A binder for this site on the SbtR-like C-terminal domain of a Streptomyces transcriptional regulator must cover leucine and valine side chains while accommodating the arginines and acidic residues beside them. Burying the first group is favorable, but burying a charge without a partner is costly.

The target sequence is: MSDADPGEAFHRYVLELFDALARDRLLTERLADAASPAAASVLETLADAMESARAAGELREDATQQDLRVLLCGVALQLGRFGERDPATWRRYGEMVLAAFRR

The starting design, a helical minibinder, is: SSLEERILDLQDEILITAAERARESPGGSFETYRRELIGLFDAFPRLRDLKEEALAAESPDELEAVIREAREILEAARRRARRAA

Predicted complex (target, then binder):
Amino acid sequence: MSDADPGEAFHRYVLELFDALARDRLLTERLADAASPAAASVLETLADAMESARAAGELREDATQQDLRVLLCGVALQLGRFGERDPATWRRYGEMVLAAFRR
Amino acid sequence: SSLEERILDLQDEILITAAERARESPGGSFETYRRELIGLFDAFPRLRDLKEEALAAESPDELEAVIREAREILEAARRRARRAA
Repeated sequence: MSDADPGEAFHRYVLELFDALARDRLLTERLADAASPAAASVLETLADAMESARAAGELREDATQQDLRVLLCGVALQLGRFGERDPATWRRYGEMVLAAFRR
Repeated sequence: SSLEERILDLQDEILITAAERARESPGGSFETYRRELIGLFDAFPRLRDLKEEALAAESPDELEAVIREAREILEAARRRARRAA
């Protein structure tokens, strides 16, 4: 439903992913696994939401799906290596990823 | 949400893969298998209560029953996420 515009949907999905990553430490290791079909499906869902937001003019025009994958997986892997478990810290990084896509 | 369902799919994939790896471990005692499953369940808040069942298990068949229960919990969560979407 489009009560929320595409930018809101993308914003919600990114934060939802980061909340899940904070709760599940094995999820952080698997999200970046190129051989995982389920990880690919998570990233595809985010990429589709990003493309809808970009097409609606709500993100920077030069954003690409590769940008999103690199930022999501890079942050998840590095915070995972740090052993980061604070949900507020994970959410803060999700917000930084969103800010990188803002016009 | 559609994303929640995809995350639950990934958690299920992690569970299946970890269980297969634990079964194949050549250090391969029942105790090693149980210990690895307990660590897995502790990592997933939704499955954390299954730690007690894994601790109580006395055979590989009982551990497999706990894994089946874990998958049912994820499937029920998936159905709830689908209805809420």

All structures and effects on binding here are computed and have not been tested experimentally. Each variant is compared with the parent sequence, the best design up to that point.

We begin with P to Y at position 45, in the binder's third helix, where proline rests against target R23. This variant should bind far less tightly than the parent sequence. It has no reliable docked structure, so the reason is a guess: proline may hold the local backbone in a useful shape.

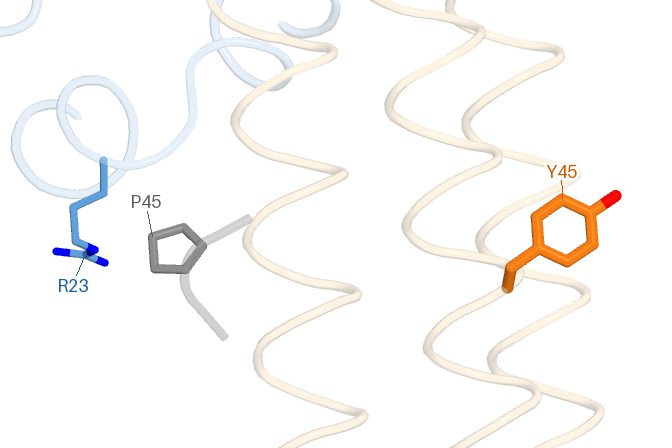
P to Y at position 45 beside target R23, overlaid on the parent's pose, with the old side chain gray, the new one orange and target residues blue. Here and below, any dashes link polar atoms that lie close in one sampled model; the description keeps to bonds found in a majority of the models.

The next variant combines E to D at position 13, A to M at position 43 and P to H at position 45. Binder E13, in the first helix, forms a salt bridge with target R30 and hydrogen bonds with S36 and the A38 backbone. A43, in the second helix, meets target L26, and P45 meets R23. With these mutations, the target is predicted to find the binder a much looser partner. Its placement becomes uncertain. Aspartate may be too short for glutamate's partners, but losing the proline could suffice.

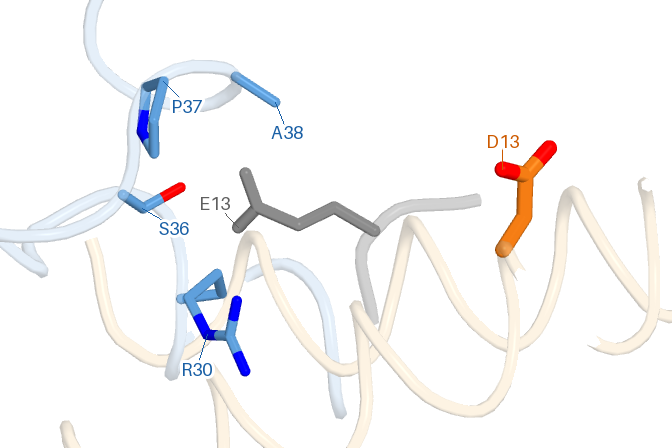
E to D at position 13, overlaid on the parent's pose, with target R30, S36, P37 and A38.

Now take R to K at position 6, E to I at position 13 and A to P at position 43. Binder R6 lies against target V42, E13 pairs with R30, and A43 touches L26. The binder bearing these mutations falls far behind the parent sequence in prediction, and its docking is unresolved. Isoleucine cannot make glutamate's polar bonds and proline may distort the second helix, but their effects cannot be separated.

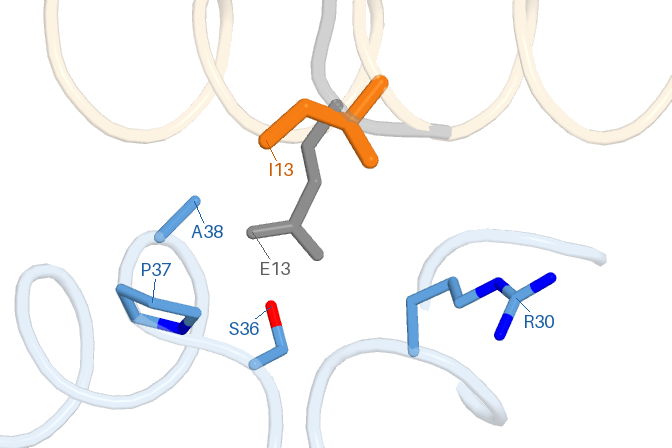
E to I at position 13, with target R30, S36, P37 and A38.

Consider L to Y at position 10. This first-helix leucine nestles among target L27, R30, A38, A39 and V42. Placed in the parent sequence, the mutation shifts predicted binding unfavorably. Tyrosine keeps those neighbors and hydrogen bonds to the backbone of target L27, R30 and L31. However, binder E13 loses its salt bridge and binder I14 loses target L27, suggesting that the ring displaces useful contacts.

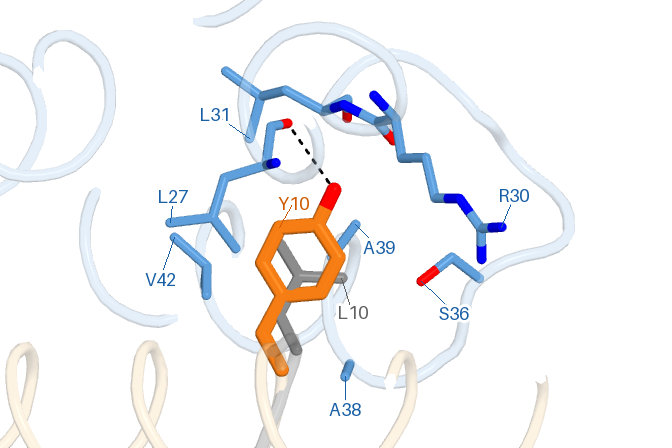
L to Y at position 10, with target L27, R30, L31, A38, A39 and V42.

Another variant joins L to I at position 10, L to F at position 40 and F to K at position 44. Binder L10 fills the pocket just described, L40 grazes target L26, and the loop residue F44 covers target D24 and L26. By the model's reckoning, this is a weaker binder than the parent sequence. I10 keeps the pocket contacts, F40 leans on L26, and K44 pairs with D24. Yet binder I14 and P45 lose target L27 and R23, respectively, which may outweigh the gains.

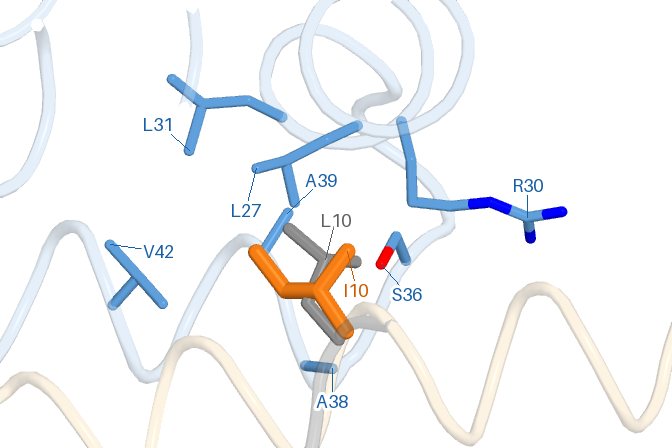
L to I at position 10, with target L27, R30, L31, A38, A39 and V42.

Next comes L to V at position 40 alone, at the second-helix leucine that only brushes target L26. Judged against the parent sequence, this variant's predicted hold is firmer. Valine's contact is just as marginal, so the contacts do not explain the gain. V40 is carried forward in the new parent sequence.

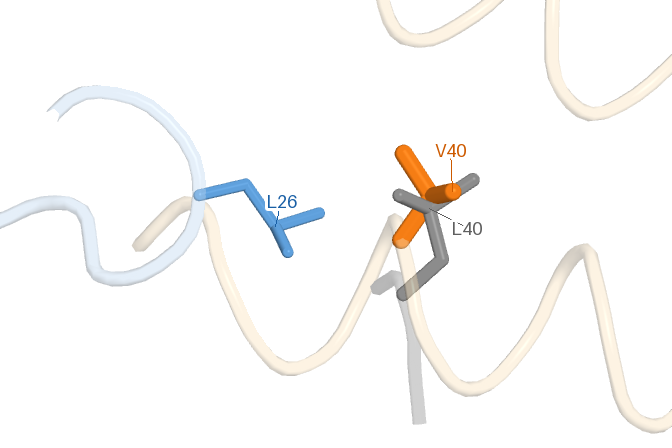
L to V at position 40, with target L26.

With P to Q at position 45, a flexible polar side chain replaces the ring against target R23. The variant should bind much less tightly than the parent sequence. No dependable complex emerges, so polarity seems no better a substitute for proline than an aromatic ring.

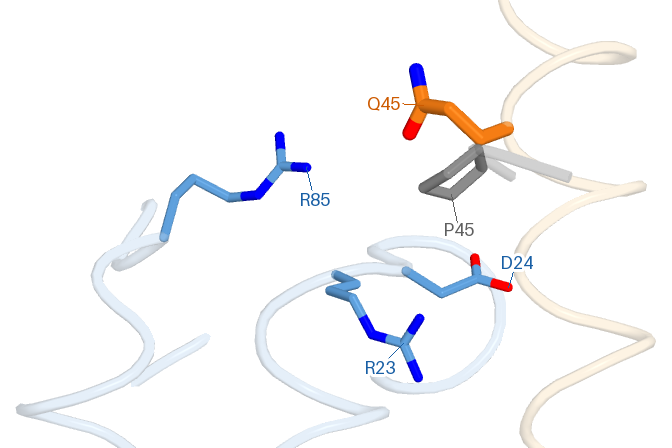
P to Q at position 45, with target R23, D24 and R85.

We then combine S to R at position 2, L to Y at position 10 and A to K at position 43. Binder S2 skims target Y13 and T45, L10 occupies its pocket, and A43 touches L26 while sharing a backbone hydrogen bond with R25. The target is expected to find this variant a far looser partner. Y10 again bonds to the target backbone, and binder I14 again loses L27. K43 keeps L26 but loses the bond to R25. Tyrosine probably contributes to the decline, perhaps compounded by lysine's positive charge near that arginine.

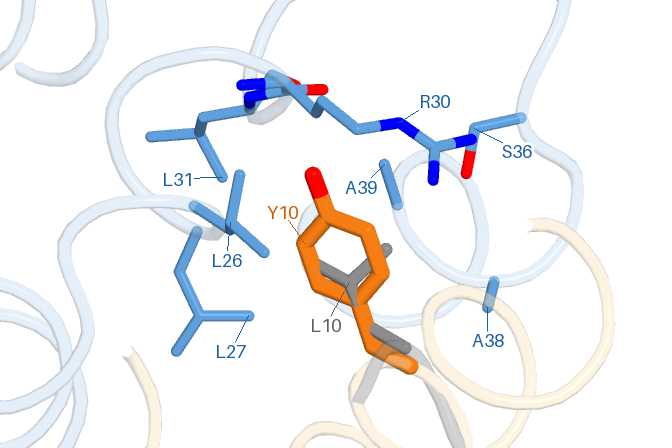
L to Y at position 10, with target L26, L27, R30, L31, A38 and A39.

The following variant has S to W at position 1, R to N at position 6 and E to M at position 13. Binder S1 hydrogen bonds to target E16, R6 lies on S41 and V42, and E13 links R30, S36 and A38. This binder is predicted to underperform the parent sequence by a wide margin, and it cannot be placed with confidence. Losing glutamate's network is a plausible cause, though the other mutations may share the blame.

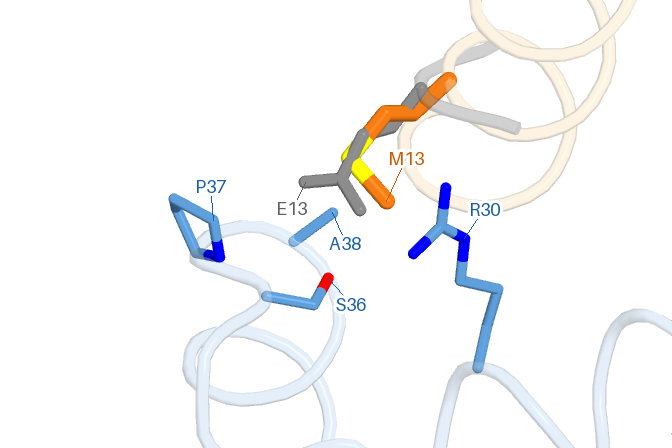
E to M at position 13, with target R30, S36, P37 and A38.

R to Q at position 48 alters a third-helix residue with no persistent target contact. In the parent sequence, it leaves modeled binding about where it was. Glutamine makes no lasting contact either, so this charge appears to matter little. The parent keeps R48.

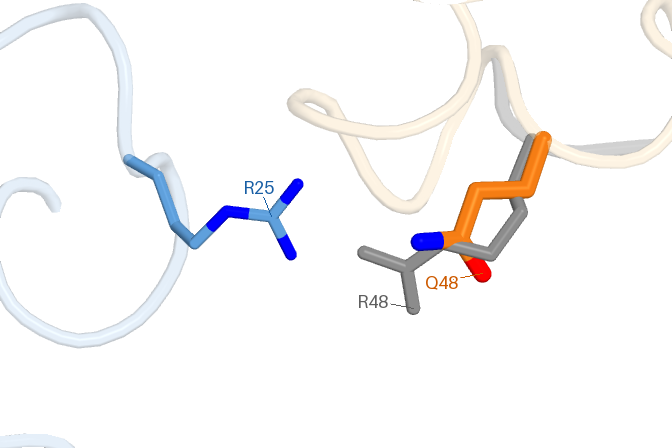
R to Q at position 48, with target R25.

P to L at position 45 puts an aliphatic side chain where proline meets target R23. By the model's reckoning, the variant is a much weaker binder than the parent sequence, with no trustworthy binding arrangement. Aromatic, polar and aliphatic replacements all fare poorly, pointing to proline's backbone constraint or compact shape.

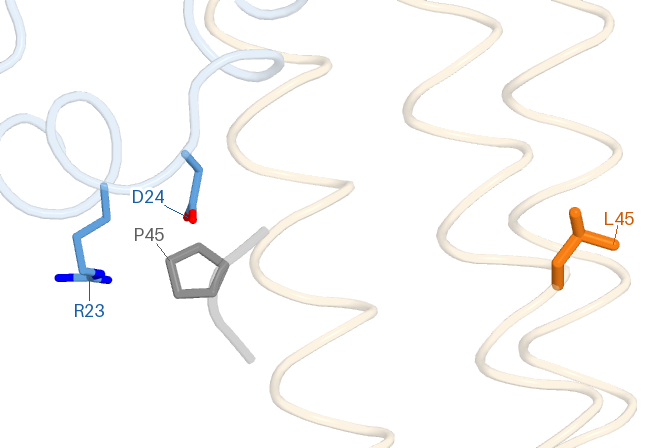
P to L at position 45, overlaid on the parent's pose, with target R23 and D24.

Now combine S to M at position 1, S to D at position 2 and F to A at position 44. Binder S1 bonds to target E16, S2 grazes Y13 and T45, and F44 covers D24 and L26. Against the parent sequence, the predicted hold is neither firmer nor looser. M1 touches target T45 and bonds through its backbone to Y13, while D2 and A44 make only glancing contact. These positions may be tolerant, or gains may offset losses. None of the mutations is kept.

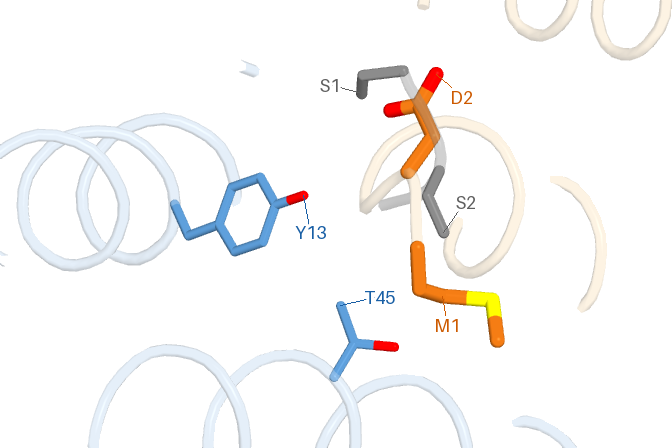
S to M at position 1 and S to D at position 2, with target Y13 and T45 and the old binder overlaid on the new pose.

I to D at position 14 changes a first-helix residue lying across target L26, L27 and R30. This variant should bind far less tightly than the parent sequence. It finds no convincing docked position. Although R30 is nearby, pressing a carboxylate against two leucines probably costs too much.

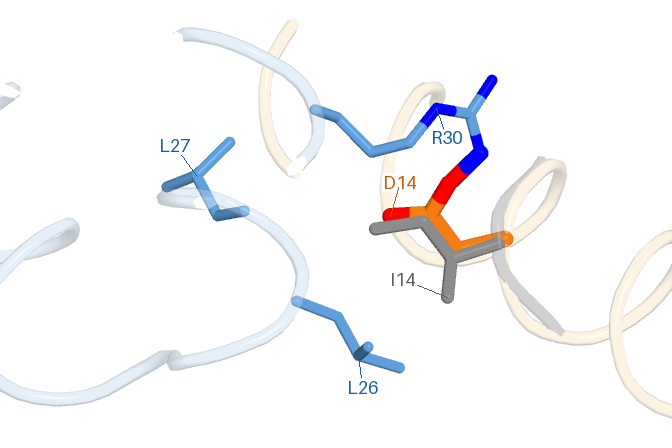
I to D at position 14, with target L26, L27 and R30.

One helical turn along is T to L at position 17, where threonine lightly touches target R30. The target is predicted to find this binder an essentially unchanged partner. Leucine is equally peripheral, and a new contact between binder L10 and target L31 brings no evident benefit. T17 stays.

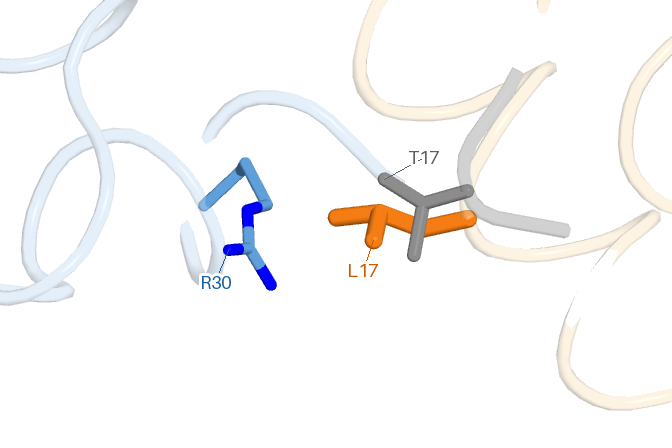
T to L at position 17, with target R30.

Next we combine S to T at position 2, G to E at position 39 and F to Q at position 44. Binder S2 skims target Y13 and T45, G39 in the second helix has no stable contact, and F44 covers D24 and L26. The binder bearing these mutations is predicted to outperform the parent sequence. T2 stays marginal, E39 forms a salt bridge with target R25, Q44 retains only D24, and binder I7 gains target V42. The salt bridge is an attractive explanation, but no variant isolates it. All three mutations enter the parent sequence.

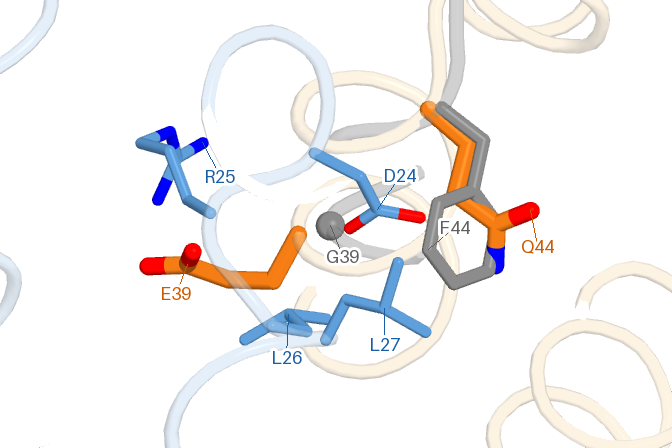
F to Q at position 44 and G to E at position 39, with target D24, R25, L26 and L27.

In this parent, T to D at position 17 replaces a threonine that touches and hydrogen bonds to target R30. The mutation leaves predicted binding about where it was, and is not kept. Aspartate forms a salt bridge with R30, but exchanging one polar interaction for another may add little, especially as binder E13 already pairs with that arginine.

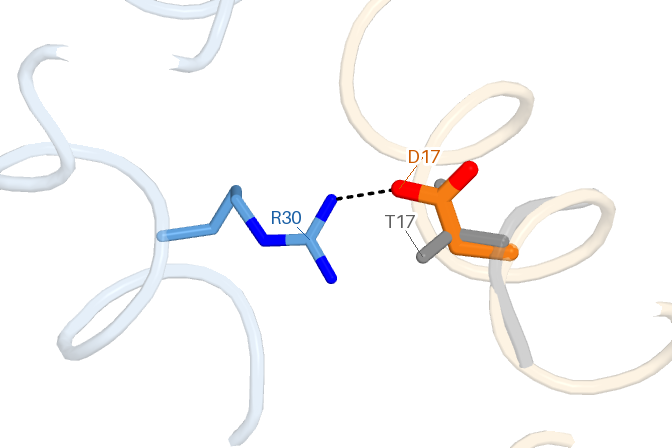
T to D at position 17, with target R30.

The best design overall carries T2, E39, V40 and Q44. It has a confidently modeled interface and is predicted to bind far better than the starting design.

Its sequence is: STLEERILDLQDEILITAAERARESPGGSFETYRRELIEVFDAQPRLRDLKEEALAAESPDELEAVIREAREILEAARRRARRAA

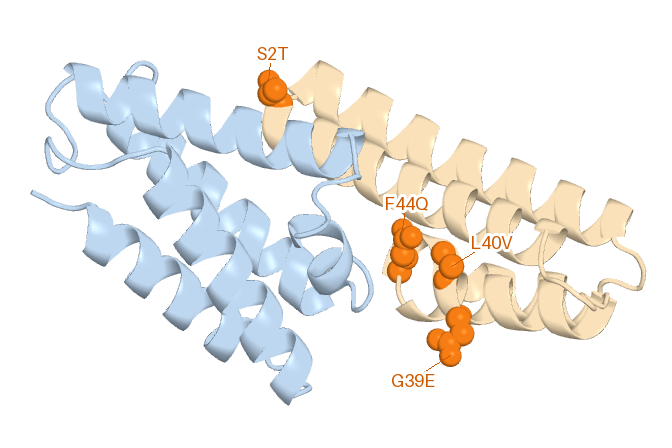
The final complex, with the target pale blue, the binder pale orange and side chains that differ from the start as orange spheres.

For this target, the predictions favor a hydrophobic stripe along the binder's first helix. L3 and I7, neither mutated here, cover target Y13, L17, A20 and L46 between them. Position 10 suits leucine in the pocket between target L27 and V42, and position 14 suits isoleucine against L26 and L27. Beside the stripe, binder Q11 bonds to target D24, and glutamate at position 13 seems worth preserving for its reach to R30, S36 and A38, although it is never changed alone.

Farther along the binder, the predictions favor valine at position 40 near target L26 and proline at position 45 against R23. The best design also keeps a small alanine at position 43 and offers the acidic E39 and D42 to target R25, though their separate contributions are unknown. Binder positions 17 and 48 appear forgiving. The changes to avoid are a bulky ring at position 10, a negative charge at position 14, replacement of P45, and any new polar bond that comes at the expense of existing packing.